A histidine on a strand, followed directly by two acidic loop residues, is the landmark of this site on a (2Fe-2S)-binding protein from Sphingomonadaceae. The binder is an antibody Fv, numbered sequentially along each chain.

Target sequence: MGSADHIAEGQASVHAVGGWQVLLTRHEDAIVAVNDRCTHAAARLSTGRIRRGALMCPLHGARFDLADGHCIGGAYPALRRFPVRESDGVVEVAVPATPPGMDEMPVDH

Starting binder: VH: EVQLQQSGPELVKPGASVKMSCKASGYTSKLTYYHWVKQKPGQGLEWIGYIFPSRGRIKYNEKFKGKATLTSDKSSSTAYMELSSLASEDSAVYYCARMTLTIVDDYWGQGTLVTVSA VL: NIMMTQSPSSLAVSAGEKVTMSCKSSQSVFIENVGFDGLAWYQQKPGQSPKLLIYWASFRDSGVPDRFTGSGSGTDFTLTISSVQAEDLAVYYCHQSLNSPTFGGGTKLEIK

Computed backbone of the complex, before any changes:
Amino acid sequence: MGSADHIAEGQASVHAVGGWQVLLTRHEDAIVAVNDRCTHAAARLSTGRIRRGALMCPLHGARFDLADGHCIGGAYPALRRFPVRESDGVVEVAVPATPPGMDEMPVDH
Amino acid sequence: EVQLQQSGPELVKPGASVKMSCKASGYTSKLTYYHWVKQKPGQGLEWIGYIFPSRGRIKYNEKFKGKATLTSDKSSSTAYMELSSLASEDSAVYYCARMTLTIVDDYWGQGTLVTVSA
Amino acid sequence: NIMMTQSPSSLAVSAGEKVTMSCKSSQSVFIENVGFDGLAWYQQKPGQSPKLLIYWASFRDSGVPDRFTGSGSGTDFTLTISSVQAEDLAVYYCHQSLNSPTFGGGTKLEIK
């Protein structure tokens, strides 16, 4: 299930969808949807920074390429990504029907 | 609306090369894969390769390495495929298609007919 | 490469009938960092380019009638047309996108 939203280049927002915490941003004019959870220590990526097409974890500085979610440098697993569609100002995001487990949720630090 | 306009049909001699184009319009995202697909008359679809201009990534079906060369012009939203050393088995319609893993925005060009004369 | 095997290769049905066609992959097409199967169904009507019907095994593309249903997971997938219409005459291809994309051989649907 998606929602209509204005998402600017390099700006992140977080949406609860089916229990998932979905980080949305725009990169090179495309909407990107990823799990708001760093694959190193589960920090909320939405509290980090976006620089030069990379999402930077606020806790340890891990960097993830917004084009495909991979960890730049390869130290950690790729981010969980979600299918996303933008049409006429409406953004639709598909999440698994199964709610996220503890290992798929961000934690506060 | 996104449209993929492919270059017109080609009639070529064996041994020649052909370069065809695929121009995207109506959508300006650079974060998209351009795939090329071969279809011989009355037969199925065969993936040739893709080019991802945003990151400069190119991947070929092993069968087409040395036969197909993929390039792009990011500023004009145009992808190109060159087929070399053409033979009769290369006579086919060649489609370009825009497909991405997480952005569901799948569009196909009208196809470019290549006929290699005997 | 992941081989995609479709069955049957062709079938003919009367309008209004239910149609089921199969796509099997030689290995799982589940994409770990996405959480969905990288499996799509395409429709190619005579003389036309392929058109996406179903993505991620079960999601209908925009404008696709709800009589088209994709199902399955892992290696076994099914496209179902609940009440076939005359305009559904086409070849249907499955397609995997996990790695080096591959198409199935197609299932030709004819209307009696």

Every structure here, and every gain or loss in binding, is calculated rather than measured. Each candidate is compared with the parent, the best design so far, and its changes are kept only if it becomes the new parent. The first parent is the starting binder, which has no reliably modelled position on the target.

With light-chain p.Asn33Leu, p.Gly35Ser and p.Phe36Leu in place, predicted binding falls. All three lie in CDR-L1. Neither parent nor candidate settles on the target, so no contacts explain the difference.

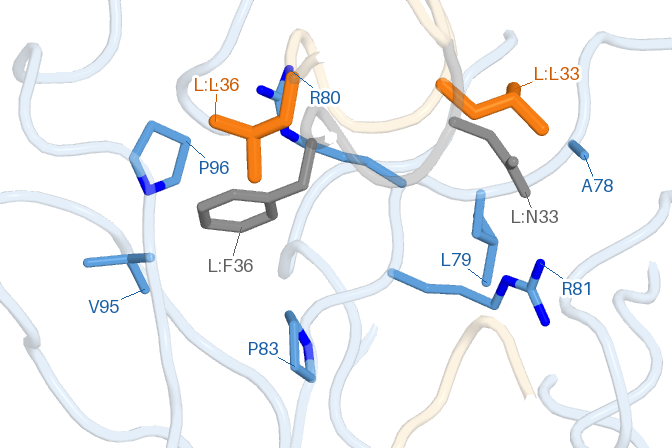
Light-chain p.Asn33Leu and p.Phe36Leu near target Arg81, Pro83 and Pro96, with old side chains gray, new ones orange and target residues blue. In every panel, a dashed line is a polar contact in that particular model; the description keeps to bonds found in a majority of the models.

The next candidate carries heavy-chain p.Ser29Asn, and the computed verdict is stabilizing for binding. A well-defined complex appears, with this CDR-H1 asparagine resting against target Asp29 and Ala30. Its longer polar side chain may suit that loop edge better than serine. This becomes the parent.

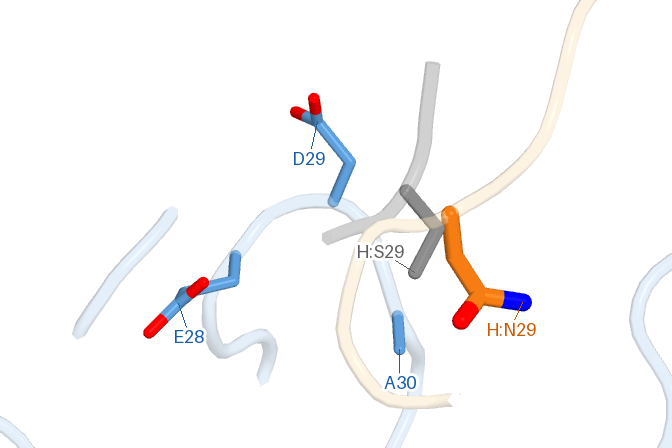
Heavy-chain p.Ser29Asn beside target Glu28, Asp29 and Ala30.

Introduced together, heavy-chain p.Arg55Lys and light-chain p.Phe36Met give a predicted affinity that is badly compromised. In the parent, heavy-chain Arg55 of CDR-H2 hydrogen-bonds to target His27 and forms salt bridges with Glu28 and Asp65. Light-chain Phe36 covers a nonpolar patch of target Pro83, Ala94, Val95 and Pro96. The candidate has no dependable placement, and either change could be responsible.

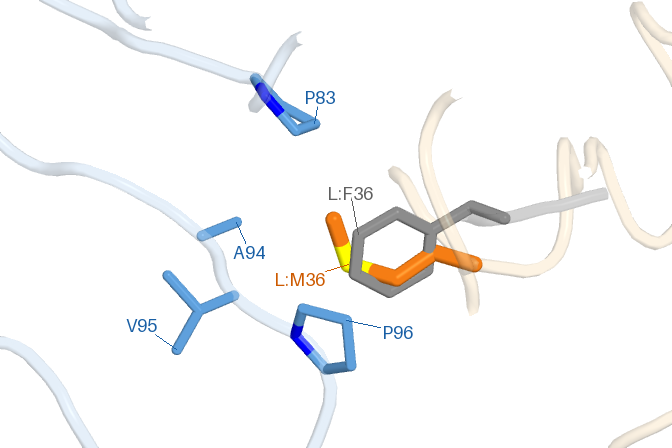
Light-chain p.Phe36Met with target Pro83, Ala94, Val95 and Pro96.

Consider heavy-chain p.Thr100Asn and p.Thr102Ile, both in CDR-H3. Relative to the parent, predicted affinity is raised. Position 100 makes no lasting target contact with either side chain. Heavy-chain Ile102 keeps the backbone hydrogen bond to target Val84 and the contact with Arg81 but loses Phe82, while heavy-chain Ile103 now reaches target Ala30. The loop may sit better as a whole, and both changes carry forward.

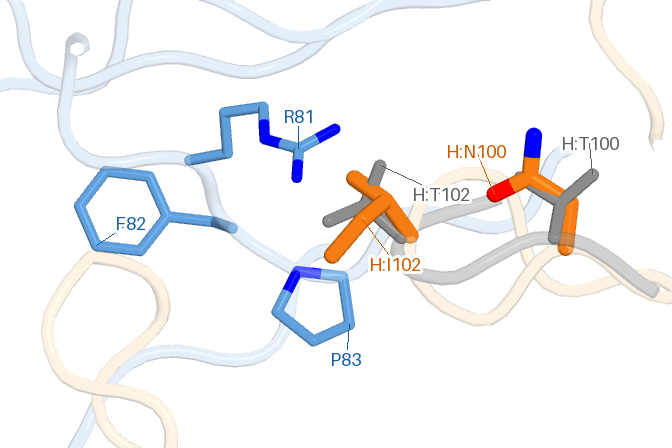
Heavy-chain p.Thr102Ile and p.Thr100Asn near target Arg81, Phe82 and Pro83.

With heavy-chain p.Asn29Ser and p.Leu101Tyr, modelled binding falls. The restored serine keeps the contact with target Ala30 and adds a hydrogen bond to the Glu28 backbone. The CDR-H3 tyrosine only grazes target Arg81 and Pro83, much as leucine grazed Pro83. These contacts do not account for the decline.

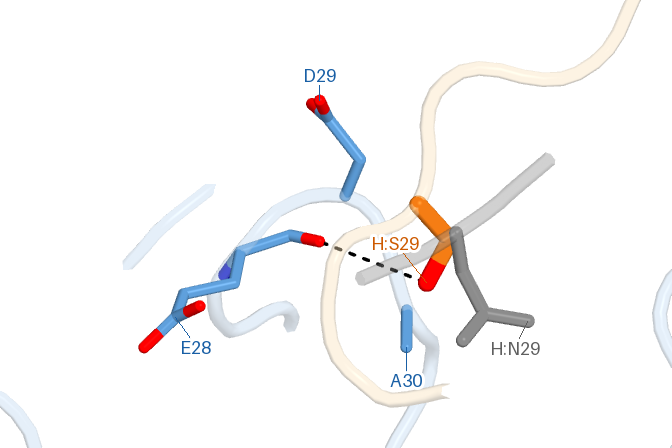
Heavy-chain p.Asn29Ser beside target Glu28, Asp29 and Ala30.

For heavy-chain p.Arg55Lys, p.Arg57Ile and p.Val104Gly, the computed verdict is stabilizing. Lys55 gives up target His27 and Glu28 and pairs with Asp65 and Asp68, the latter previously the partner of heavy-chain Arg57. Ile57 has no stable contact, and Gly104 in CDR-H3 loses valine's backbone hydrogen bond to target Val84. Heavy-chain Lys74 replaces Ser54 as a partner of target Glu28, and light-chain Tyr55 meets target Arg85.

The target's acidic residues thus remain paired, though no single change can be credited. All three enter the parent.

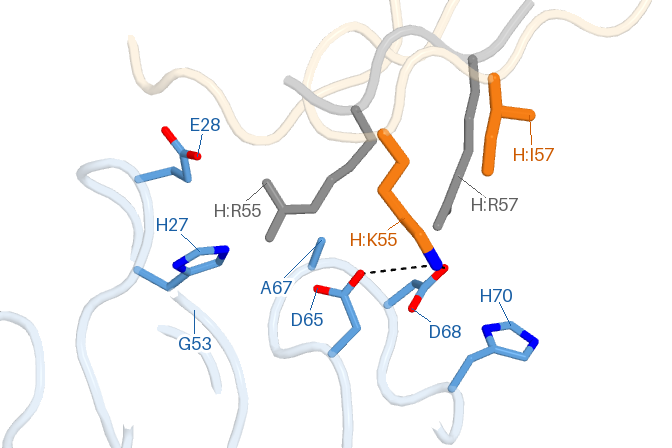
Heavy-chain p.Arg55Lys and p.Arg57Ile with target His27, Glu28, Asp65 and Asp68.

Introduced into this parent, heavy-chain p.Lys55Arg and light-chain p.Gly38Ala give a much weaker predicted affinity. Heavy-chain Lys55 had bridged target Asp65 and Asp68, whereas light-chain Gly38 in CDR-L1 made no regular contact. The candidate's placement becomes uncertain. A glycine can matter for loop shape without touching the target, so either change may be the cause.

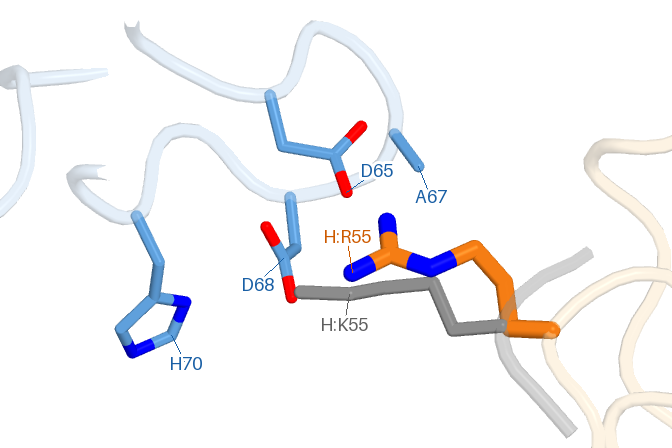
Heavy-chain p.Lys55Arg laid onto the parent's pose, near target Asp65, Ala67 and Asp68.

Consider heavy-chain p.Leu31Asn and p.Ile102Thr. Predicted affinity is sharply lowered, and no trustworthy complex forms. In the parent, Leu31 of CDR-H1 nestles among target His27, Glu28, Ala30 and Ala67, and heavy-chain Ile102 lies against target Arg81. Both changes make a nonpolar contact residue more polar, which plausibly weakens packing.

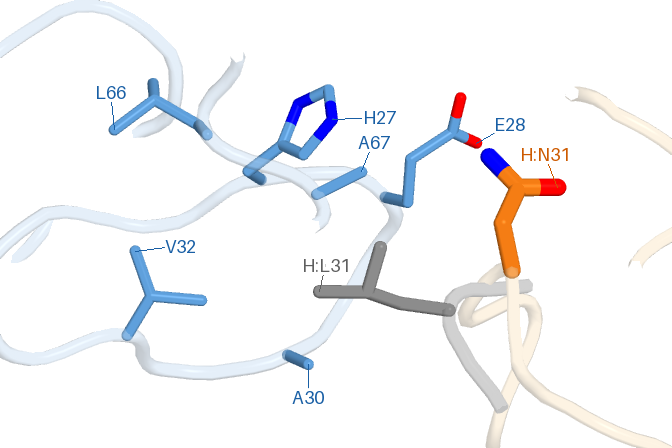
Heavy-chain p.Leu31Asn laid onto the parent's pose, among target His27, Glu28, Ala30 and Ala67.

With heavy-chain p.Leu31Tyr and p.Phe52His and light-chain p.Asn33Trp, predicted binding falls steeply. The binder no longer docks convincingly. Besides the leucine's niche, the changes affect heavy-chain Phe52 of CDR-H2, which leans on target Ala67, and light-chain Asn33, whose backbone hydrogen-bonds to that of target Arg81. Their effects cannot be separated here.

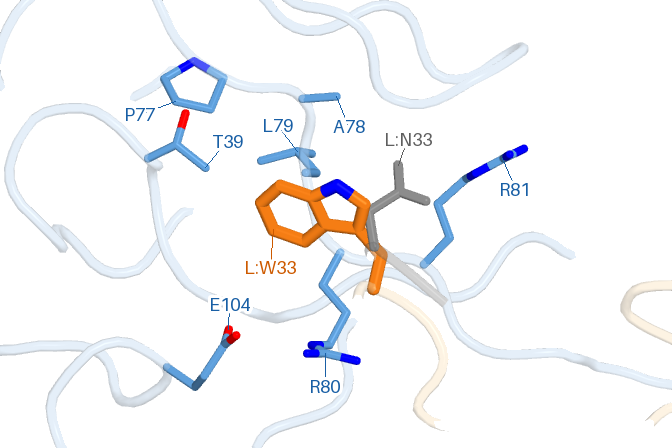
Light-chain p.Asn33Trp laid onto the parent's pose, near target Leu79, Arg80 and Arg81.

The next candidate combines heavy-chain p.Lys55Tyr and light-chain p.Phe59Met, and the computed verdict is strongly destabilizing. Tyrosine still touches target Ala67 but cannot form the salt bridges to Asp65 and Asp68, and heavy-chain Lys74 loses its bridge to target Glu28. The CDR-L2 methionine keeps phenylalanine's contact with target Ala94, so lost charge pairing is the likelier explanation.

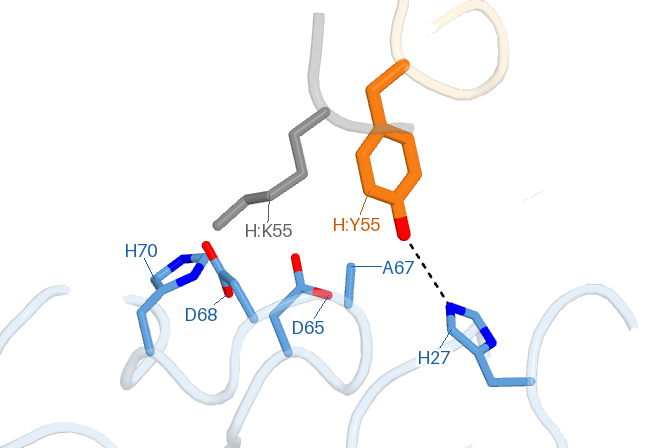
Heavy-chain p.Lys55Tyr with target Asp65, Ala67 and Asp68.

Introduced alone, light-chain p.Phe36Asp gives a predicted affinity that is severely compromised. The ring that covered target Pro83, Ala94, Val95 and Pro96 becomes a short, charged group, and the complex is no longer well defined. A carboxylate would probably shed water against this nonpolar patch with little in return.

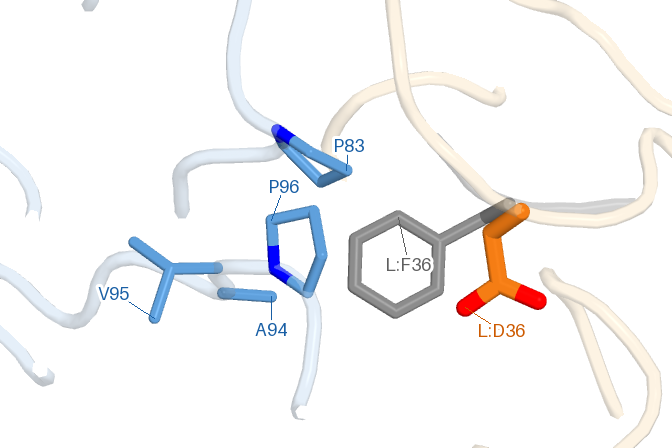
Light-chain p.Phe36Asp laid onto the parent's pose, against target Pro83, Ala94, Val95 and Pro96.

Consider heavy-chain p.Lys30Ser in CDR-H1. Modelled affinity is lowered. Lysine lies along target Glu28 and shares a backbone-to-backbone hydrogen bond with it, while serine offers just a hydrogen bond to that residue. The long side chain, and perhaps its positive charge, appears to suit this acidic loop.

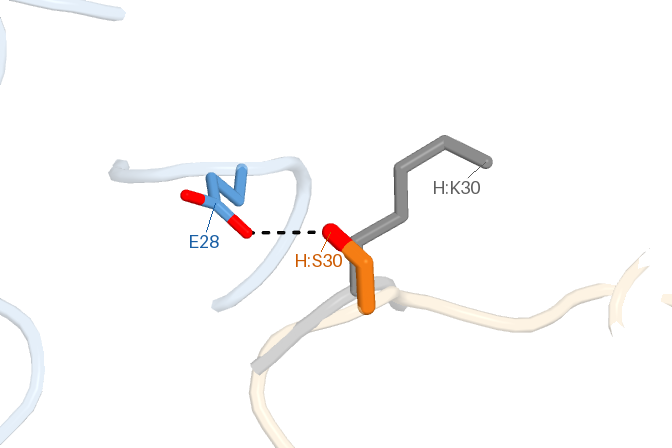
Heavy-chain p.Lys30Ser beside target Glu28.

With only heavy-chain p.Leu31Tyr in place, predicted binding falls a long way. The binder again lacks a credible position, so this change is damaging even without its earlier companions. The space among target His27, Glu28, Ala30 and Ala67 seems to fit leucine but not a large, rigid ring.

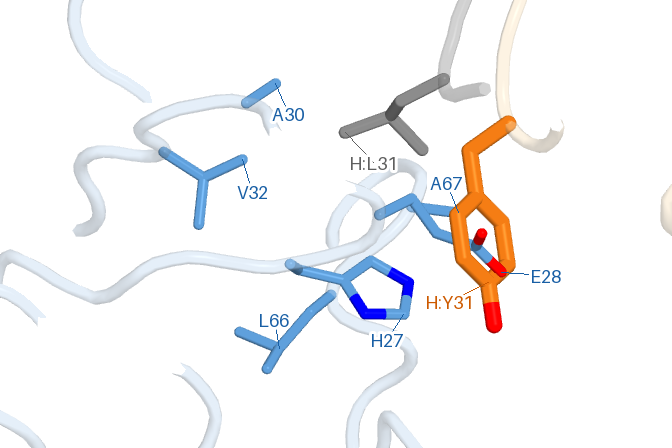
Heavy-chain p.Leu31Tyr laid onto the parent's pose, among target His27, Glu28, Ala30 and Ala67.

For heavy-chain p.Lys55Arg and p.Gly104Ser, the computed verdict is stabilizing. Arginine lets go of target Asp68 but again links His27, Glu28 and Asp65. Where glycine only brushed the target, serine hydrogen-bonds to the Val84 backbone and rests against Arg85. Heavy-chain Ser54 regains target Glu28, heavy-chain Ile103 meets Val84 and light-chain Phe59 meets Pro83, while light-chain Tyr55 and Asp61 lose their bonds to target Arg85.

This becomes the parent. Since arginine is accommodated here, its earlier setback probably reflects light-chain p.Gly38Ala or the different residue at heavy-chain 104.

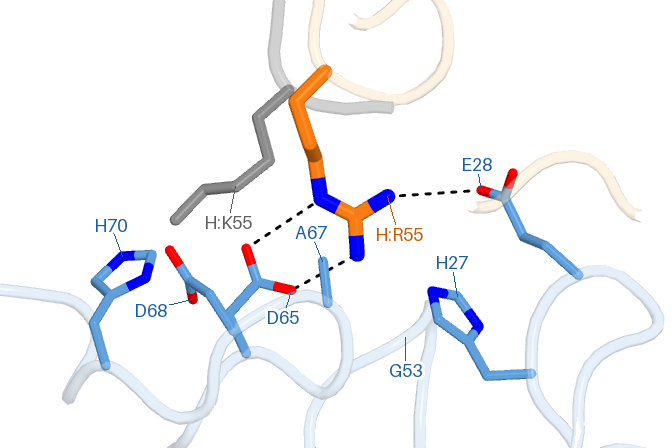
Heavy-chain p.Lys55Arg with target His27, Glu28 and Asp65.

Introduced together, light-chain p.Asn33Phe and p.Asp61His give a greatly reduced predicted affinity. In the parent, Asn33 bonds backbone to backbone with target Arg81, and light-chain Asp61 of CDR-L2 sits at the fringe of target Arg85. The candidate finds no reliable placement. Added bulk or the lost negative charge could be responsible.

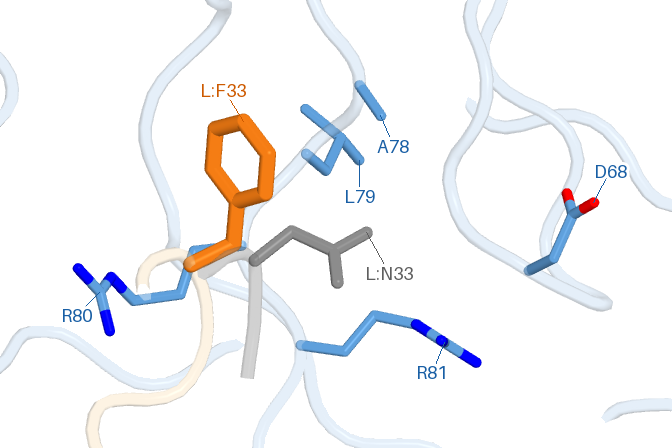
Light-chain p.Asn33Phe laid onto the parent's pose, near target Leu79, Arg80 and Arg81.

Consider heavy-chain p.Phe52Val and light-chain p.Gly35Leu. Predicted affinity is markedly lowered, and the docking becomes doubtful. Valine may be too short to reach target Ala67 as the ring did. Leucine adds bulk where glycine only skirted target Arg80 and Pro96, and may distort CDR-L1.

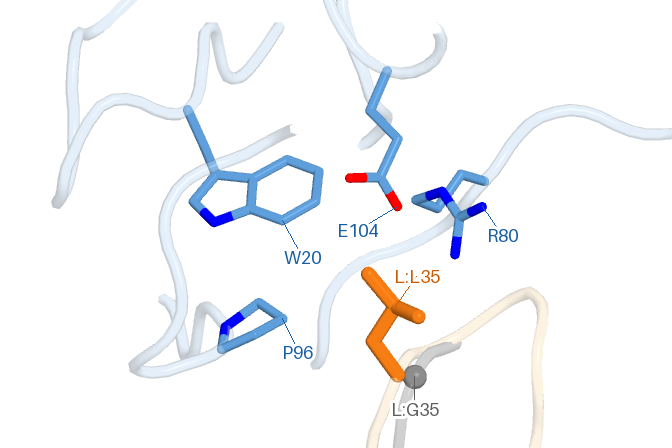
Light-chain p.Gly35Leu near target Arg80 and Pro96.

With heavy-chain p.Asn29Pro and p.Ser104Pro, modelled binding drops sharply. The asparagine had touched target Asp29 and Ala30, and the serine had bonded to the target Val84 backbone. No convincing complex remains. Proline restricts the backbone and cannot donate a hydrogen bond, which could upset either loop.

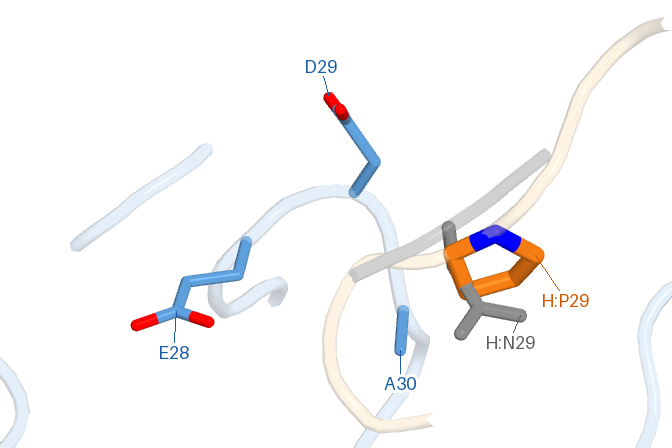
Heavy-chain p.Asn29Pro near target Glu28, Asp29 and Ala30.

For heavy-chain p.Ser104Asn with light-chain p.Gly35Arg and p.Asp61Glu, the computed verdict is strongly destabilizing. Heavy-chain Asn104 keeps target Arg85 but loses the bond to Val84, and light-chain Glu61 stays peripheral. Light-chain Arg35 gains a salt bridge with target Glu104 but presses against the like-charged Arg80.

Light-chain Asn33 adds hydrogen bonds to the backbone of target Asp68 and Leu79. However, light-chain Phe36 slips off target Val95 and Pro96, and heavy-chain Ile103 leaves Val84. The new polar bonds apparently do not repay the repulsion and lost packing.

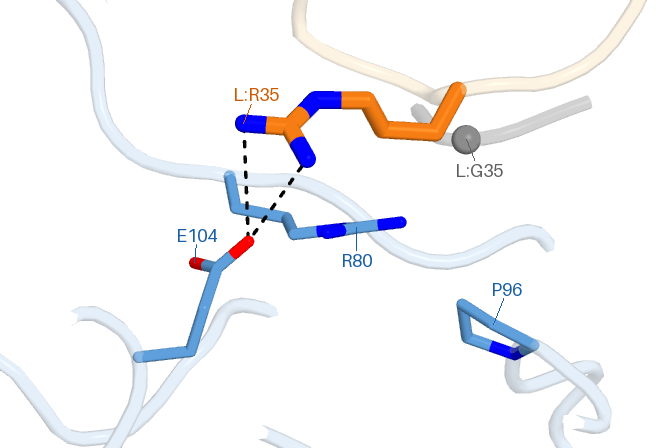
Light-chain p.Gly35Arg with target Arg80, Pro96 and Glu104.

The best design overall is the parent established by heavy-chain p.Lys55Arg and p.Gly104Ser. It has a confidently modelled interface and is predicted to bind far better than the start. Its net changes are heavy-chain p.Ser29Asn, p.Arg57Ile, p.Thr100Asn, p.Thr102Ile and p.Val104Ser.

Final binder: VH: EVQLQQSGPELVKPGASVKMSCKASGYTNKLTYYHWVKQKPGQGLEWIGYIFPSRGIIKYNEKFKGKATLTSDKSSSTAYMELSSLASEDSAVYYCARMNLIISDDYWGQGTLVTVSA VL: NIMMTQSPSSLAVSAGEKVTMSCKSSQSVFIENVGFDGLAWYQQKPGQSPKLLIYWASFRDSGVPDRFTGSGSGTDFTLTISSVQAEDLAVYYCHQSLNSPTFGGGTKLEIK

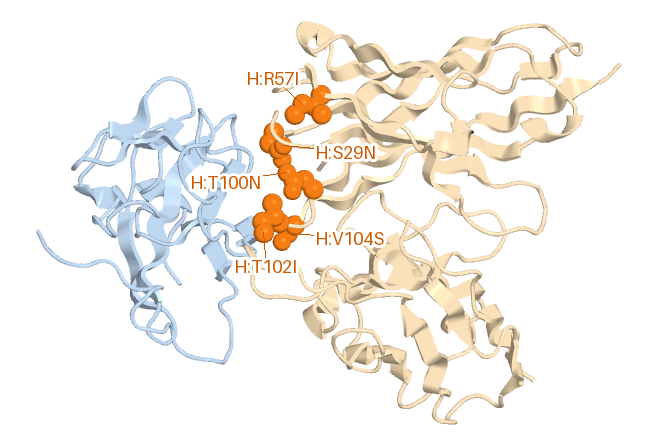
The whole final complex, target pale blue and binder pale orange, with side chains that differ from the start as orange spheres.

Around target His27, Glu28 and Asp65, the predictions favor a positive side chain at heavy-chain 55, either arginine or lysine depending on context. Nearby they favor heavy-chain Asn29 and Lys30 along the acidic loop, and a medium-sized aliphatic residue, Leu31, against target Ala30 and Ala67. Heavy-chain Phe52 also rests on that Ala67.

Along target Arg81 to Arg85, they favor backbone hydrogen bonds from heavy-chain Ile102 and light-chain Asn33, with a small hydrogen-bonding serine at heavy-chain 104. The nonpolar patch around target Pro83 and Ala94 is best covered by aromatic rings, chiefly light-chain Phe36, with Trp56 and Phe59 alongside.

The clearest changes to avoid are an acidic residue at light-chain 36, tyrosine at heavy-chain 31 and serine at heavy-chain 30. On weaker evidence, from combined changes only, the predictions also disfavor an uncharged heavy-chain 55, bulky residues at light-chain 33 and 35, and proline at heavy-chain 29 or 104.